Q: A phenylalanine sits amid the greasy helical face that this binder covers. What protein does it belong to?

A: The target, a TetR C-terminal Firmicutes-type domain-containing protein from Bacillus sp. M6-12. All structures and changes in binding here are predicted, not measured.

Q: The target sequence is: MIIHHFIKVIETFKERGDLIDKPTPILLRMLLTFLYGYFSSRFVLITDNFVMDEEAELDEIVRFIMDGLRKPV

The starting 94-residue minibinder is: DDDDDELIIEIKKSLNFIKRFFIRLAEYIESPNSSEKKETLFPFIKYQVNEIDEVIDDDDVSVDEAIDYFNKSILTALYIIFYVYEIIADDDNQ

Predicted starting complex, target first:
């Protein structure tokens, strides 16, 4: 199962101290929910155009994912 | 029907945004070091970008097919995110 693969990946990063120390199922669900919810919002629940600059939006989303989950202290 | 056509258009806009997200993840890696993981990741992203472009350019795609490609692209995004994490972790150890 592809989901079990990501569970093992997350646990590996947590063991190395590369991800924040939260329960693995919560981290995976948070990440999948964020990705799916964010990208689907354009056609599932909210079809209106965002006013935001798309390049600035991409920068914020990438930073949220890359900086928000990494480097547990 | 007309609602289906509008939904397909919006899904294609979202796929175009996901494509740009893949590219931005690759750009996030700023290390000058060459590595086997970078040599694997960048062609993989180019392949995935091309797959998305084929869906966007396909005027005959159905709603079900568009949704399936969207769901696949979310899982692909997750793969890329962790692959980038691994590249960054390797660079930090150097």

Each round mutates the template, the best binder so far. Does I74N compromise recognition of the target?

A: Yes, predicted recognition is compromised. Ile74, in the binder's third helix, rests on target Leu35, Tyr36 and Phe39; asparagine reaches only Tyr36. A polar amide probably suits these greasy surroundings poorly.

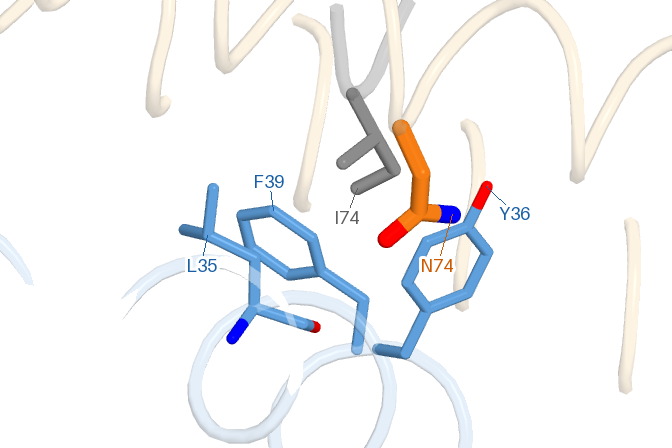
I74N beside target Leu35, Tyr36 and Phe39, with the old side chain gray, the new orange and target residues blue. Throughout, dashed lines are the polar contacts of just the one model drawn; only those that persist from model to model count as bonds in the text.

Q: Does D92P make this a better binder?

A: No, it is predicted to be no different. At the far end of the third helix, neither aspartate nor proline keeps steady contact with the target.

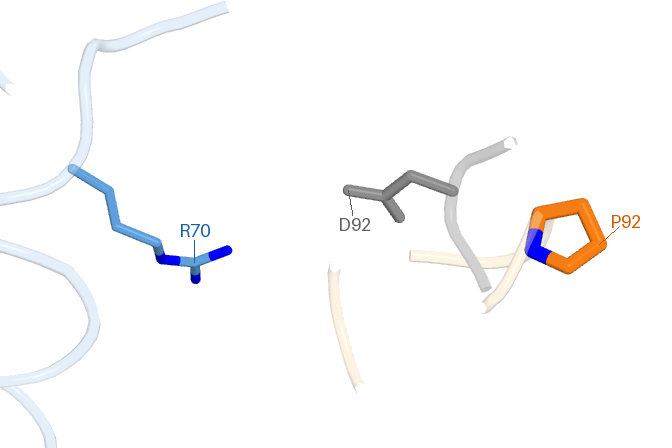
D92P with target Arg70.

Q: Does E86D improve affinity?

A: No, predicted affinity is steady. Both acids at this third-helix position touch target Phe13 and form a salt bridge with Arg16, so the shorter one apparently suffices.

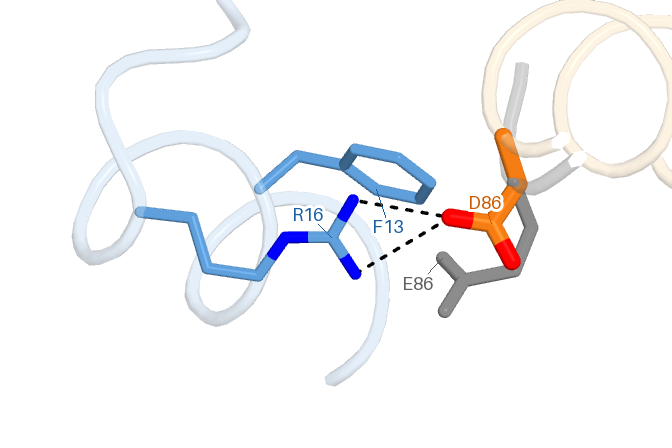
E86D with target Phe13 and Arg16.

Q: Does the L25F variant bind more tightly than the template?

A: No, modelled binding is weaker. In the first helix, phenylalanine meets target Val62 and Met66 as leucine does, but its bulk may displace neighbors. Despite new contacts elsewhere, binder Val84 leaves Met66, and binder Tyr28 and Tyr85 lose hydrogen bonds to target Asp67 and the Ile65 backbone, respectively.

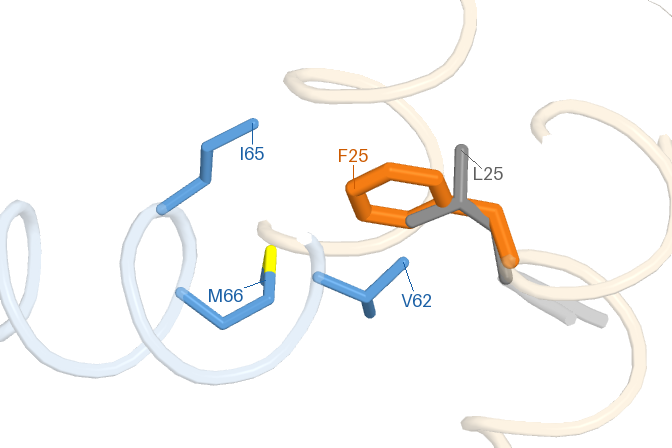
L25F with target Val62, Ile65 and Met66.

Q: If N71D+Y85F were the only difference from the template, would binding remain the same?

A: No, it is predicted to increase, and this becomes the template. Both lie in the third helix. Asn71 only grazes target Tyr36, whereas aspartate hydrogen-bonds to it. Phe85 gives up tyrosine's hydrogen bond to the target's Ile65 backbone, keeps Phe13, Leu19, Met66 and Arg70, and adds Asp18 and Leu69. The ring may settle better without its hydroxyl, but this round cannot separate the two mutations.

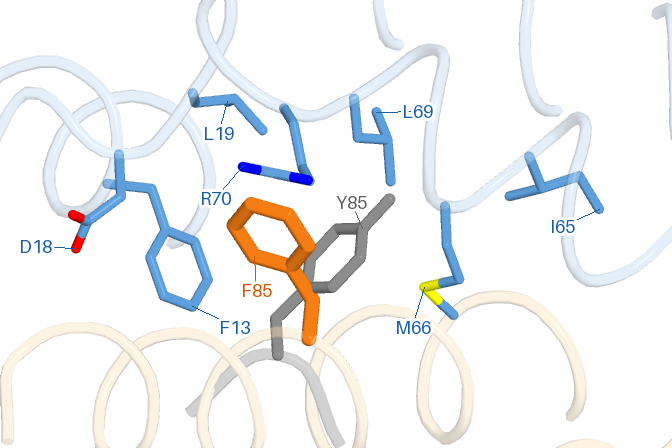
Y85F with target Phe13, Asp18, Leu19, Ile65, Met66, Leu69 and Arg70.

Q: How does F17T stack up against the template?

A: Ahead of it in the predictions, so it is carried forward. In the first helix, Phe17 touches target Tyr38, Phe39, Arg42, Glu54 and Leu58. Threonine drops Tyr38 and Arg42 but hydrogen-bonds to Glu54. A small hydroxyl-bearing residue plausibly fits this partly charged edge better than a ring.

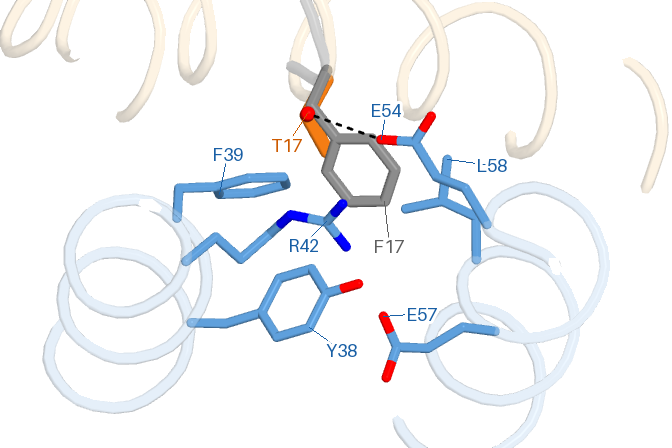
F17T with target Tyr38, Phe39, Arg42, Glu54 and Leu58.

Q: Does I18L+F21Y compromise recognition?

A: Yes, computed recognition suffers. In the first helix, Leu18 keeps isoleucine's contact with target Phe39. Tyr21 retains Phe39, Leu58 and Val62 and gains Ile61, but loses Leu35 and Ile65. A hydroxyl in this oily pocket may be the cost, though neither mutation is tested alone.

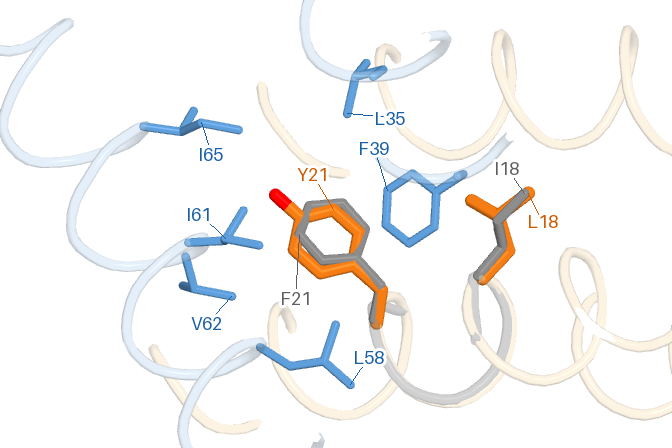
I18L+F21Y with target Leu35, Phe39, Leu58, Ile61, Val62 and Ile65.

Q: Does F82H make this a better binder?

A: No, a far worse one by prediction. Phe82, in the third helix, nestles among target Phe6, Val9, Ile10, Phe13 and Leu31. Histidine holds only Phe6 and Val9; its smaller, polar ring likely leaves this hydrophobic pocket poorly filled.

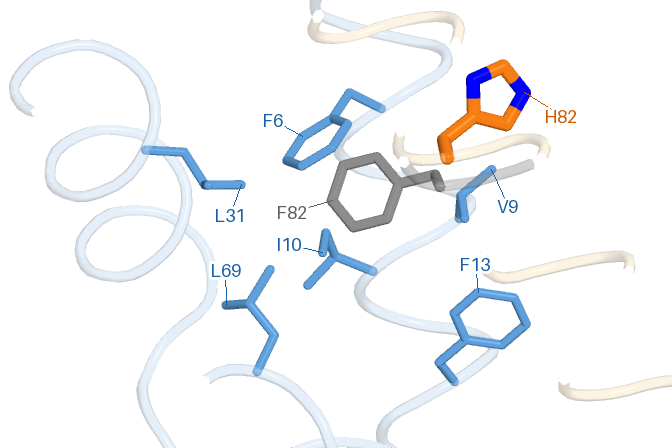
F82H with target Phe6, Val9, Ile10, Phe13 and Leu31.

Q: Does R20S improve affinity?

A: No, expected affinity is steady. Arg20, in the first helix, pairs with target Glu55, while serine merely brushes Glu54 and Leu58. The salt bridge seems dispensable, perhaps because water competes for these charges.

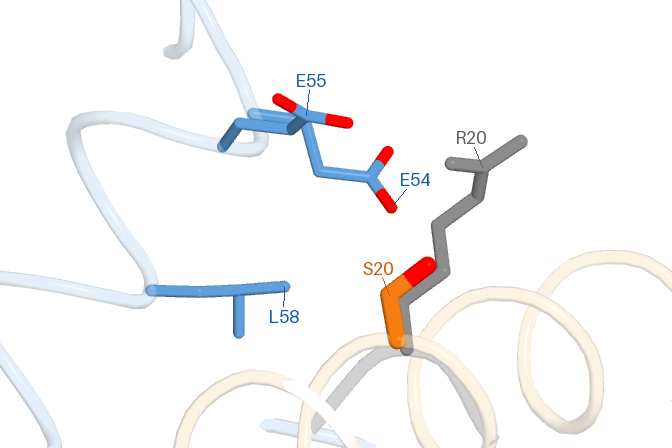
R20S with target Glu54, Glu55 and Leu58.

Q: Does the L78F variant bind more tightly than the template?

A: No, predicted binding is weaker. Leu78, in the third helix, fits against target Phe6, Leu31, Leu32 and Leu35. Phenylalanine trades Leu35 for Ile10 and Leu28, while binder Phe82 loses target Phe6. The larger ring may disturb packing that is already snug.

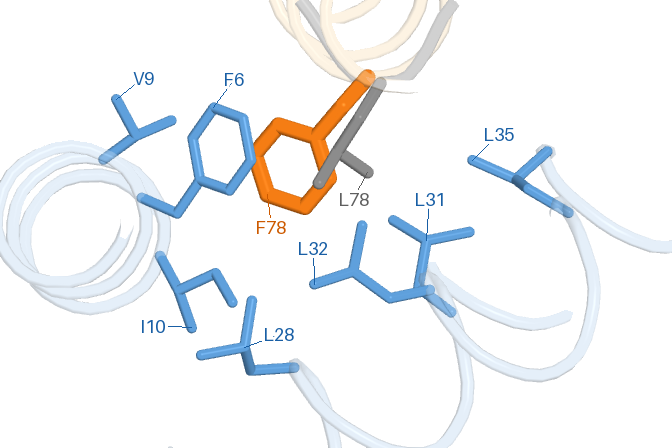
L78F with target Phe6, Ile10, Leu28, Leu31, Leu32 and Leu35.

Q: With A89V as the only difference, would binding remain the same?

A: No, modelled binding increases, making this the template. Late in the third helix, alanine touches target Asp18; valine also reaches Arg70. Its extra methyl groups probably cover more surface at this rim.

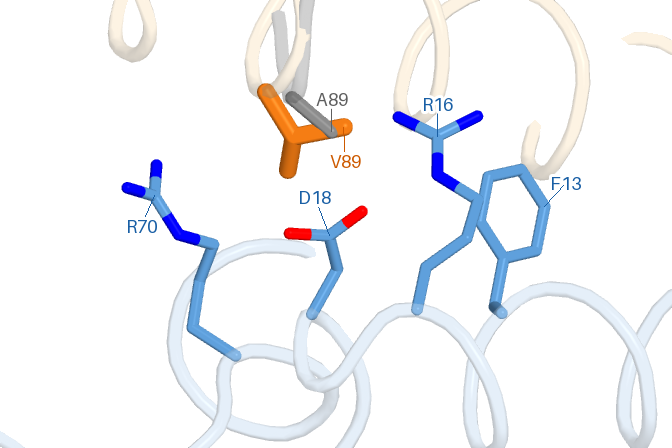
A89V with target Phe13, Arg16, Asp18 and Arg70.

Q: How does I74V stack up against the template?

A: Roughly level in the predictions. Like asparagine earlier, valine keeps target Tyr36 and loses Leu35 and Phe39. That suggests asparagine's penalty comes more from polarity than from lost contacts.

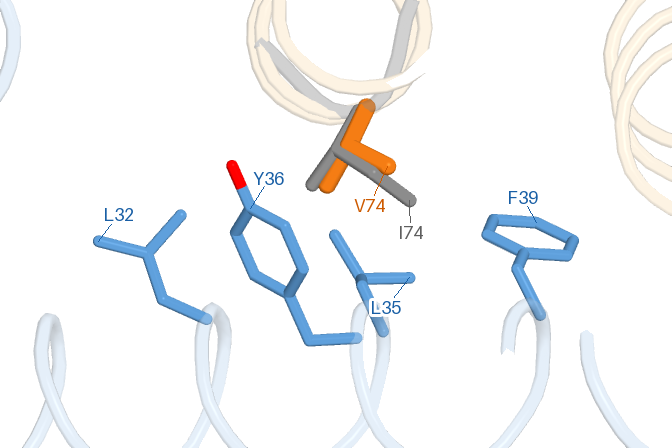
I74V with target Leu32, Leu35, Tyr36 and Phe39.

Q: On the current template, does E86D compromise recognition?

A: No, predicted recognition is unaffected. Aspartate again preserves the contact with target Phe13 and the salt bridge to Arg16.

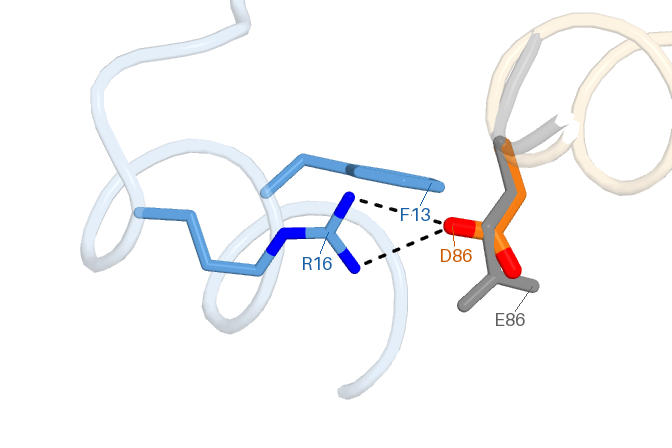
E86D with target Phe13 and Arg16.

Q: Does the reversion D71N make this a better binder?

A: No, it is computed to be no different. Asparagine packs less against target Tyr36 but here hydrogen-bonds to it too. This points to Y85F as the likelier source of the earlier paired gain. Asp71 stays in the template.

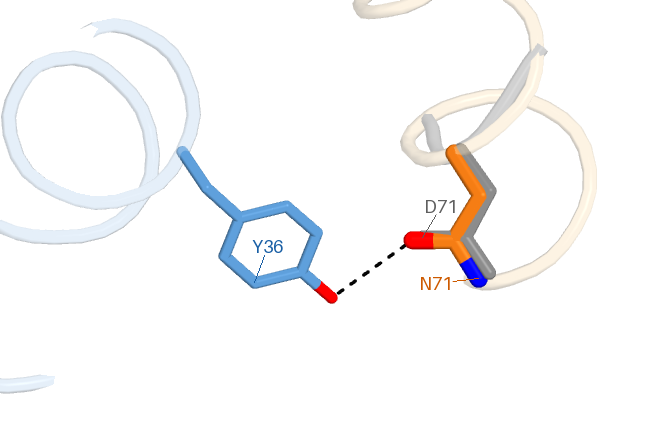
D71N with target Tyr36.

Q: Does R20K+R24A improve affinity?

A: No, predicted affinity holds steady. In the first helix, Lys20 keeps arginine's salt bridge to target Glu54 but not Glu55. Ala24 gives up bridges to Glu55 and Asp59 and hardly reaches Leu58. This acidic patch appears to contribute little.

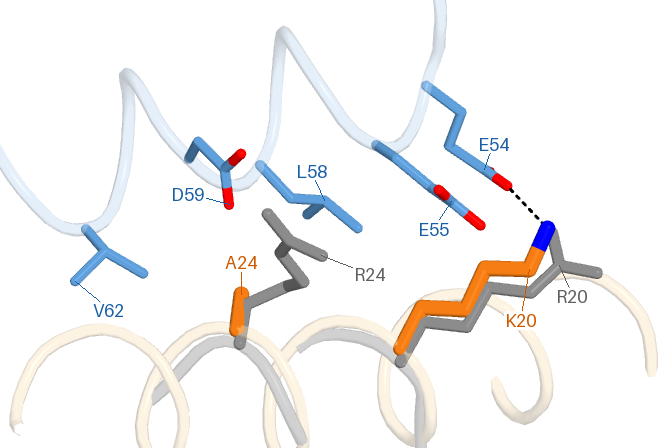
R20K+R24A with target Glu54, Glu55, Leu58, Asp59 and Val62.

Q: Does the E10K variant bind more tightly than the template?

A: No, modelled binding is essentially unchanged. Either residue at this first-helix position leans on target Phe43, presumably through its carbon chain, whatever the charge.

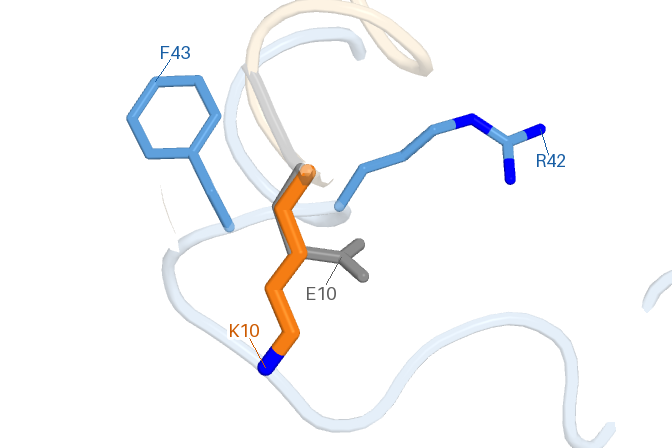
E10K with target Arg42 and Phe43.

Q: With I11L+V89A as the only difference, would binding remain the same?

A: No, it is expected to decrease. In the first helix, Leu11 loses isoleucine's hold on target Phe43, and binder Leu7 and Phe70 lose that ring too. Ala89 leaves target Arg70 and only skims Asp18 and Arg16. Undoing the favorable A89V probably contributes; the share of I11L is unknown.

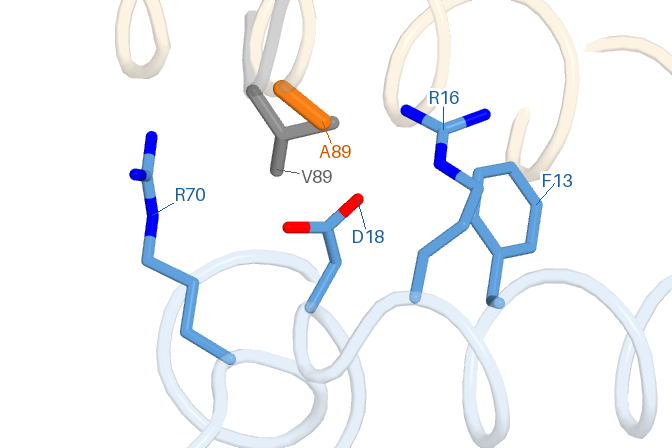
V89A with target Phe13, Arg16, Asp18 and Arg70.

Q: How does F70Y stack up against the template?

A: About level, by prediction. At this third-helix position, tyrosine keeps target Tyr36 and Phe39 and adds hydrogen bonds to Ser40, but loses phenylalanine's contact with Phe43. The changes may cancel.

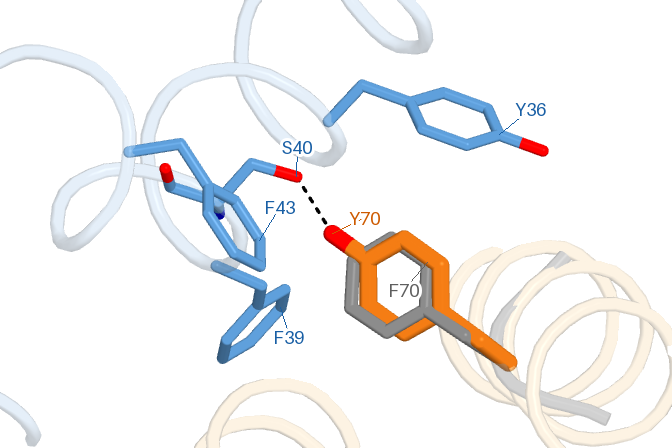
F70Y with target Tyr36, Phe39, Ser40 and Phe43.

Q: Which design is best overall?

A: The one carrying F17T+N71D+Y85F+A89V, predicted to bind far better than the start, with a confidently modelled interface. Its sequence is: DDDDDELIIEIKKSLNTIKRFFIRLAEYIESPNSSEKKETLFPFIKYQVNEIDEVIDDDDVSVDEAIDYFDKSILTALYIIFYVFEIIVDDDNQ

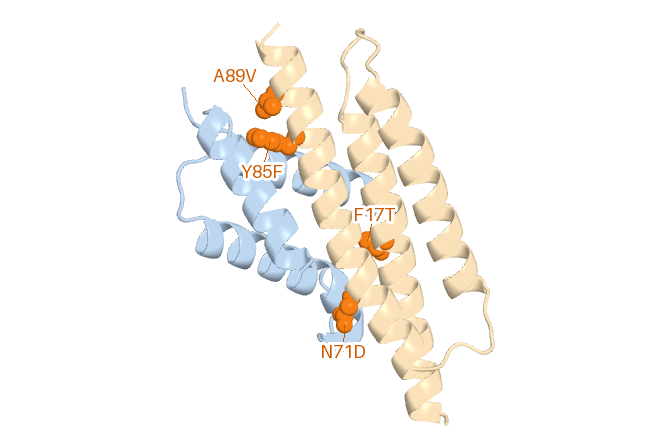
The final complex, with the target pale blue, the binder pale orange and side chains that differ from the start as orange spheres.

Q: What does this target want from a binder?

A: The predictions favor a closely fitted hydrophobic core across the binder's first and third helices. Phe82 fills the pocket around target Phe6 and Phe13, and Leu78 sits beside it. Position 74 takes isoleucine or valine, Phe21 covers target Leu35 and Phe39, and Leu25 meets Val62. Binder Phe85, against target Met66 and Leu69, is probably preferable to tyrosine.

At the edges, they favor a small hydrogen-bonding threonine at 17, facing target Glu54, and valine at 89, reaching target Arg70. The charged positions 10, 20, 24 and 86 tolerate the substitutions tried, as do 70, 71 and 92.

They disfavor polar side chains at 82 and 74, and enlarging leucine to phenylalanine at 25 or 78. Tyrosine at 21 and leucine at 11 are also suspect, though each appears only alongside another mutation.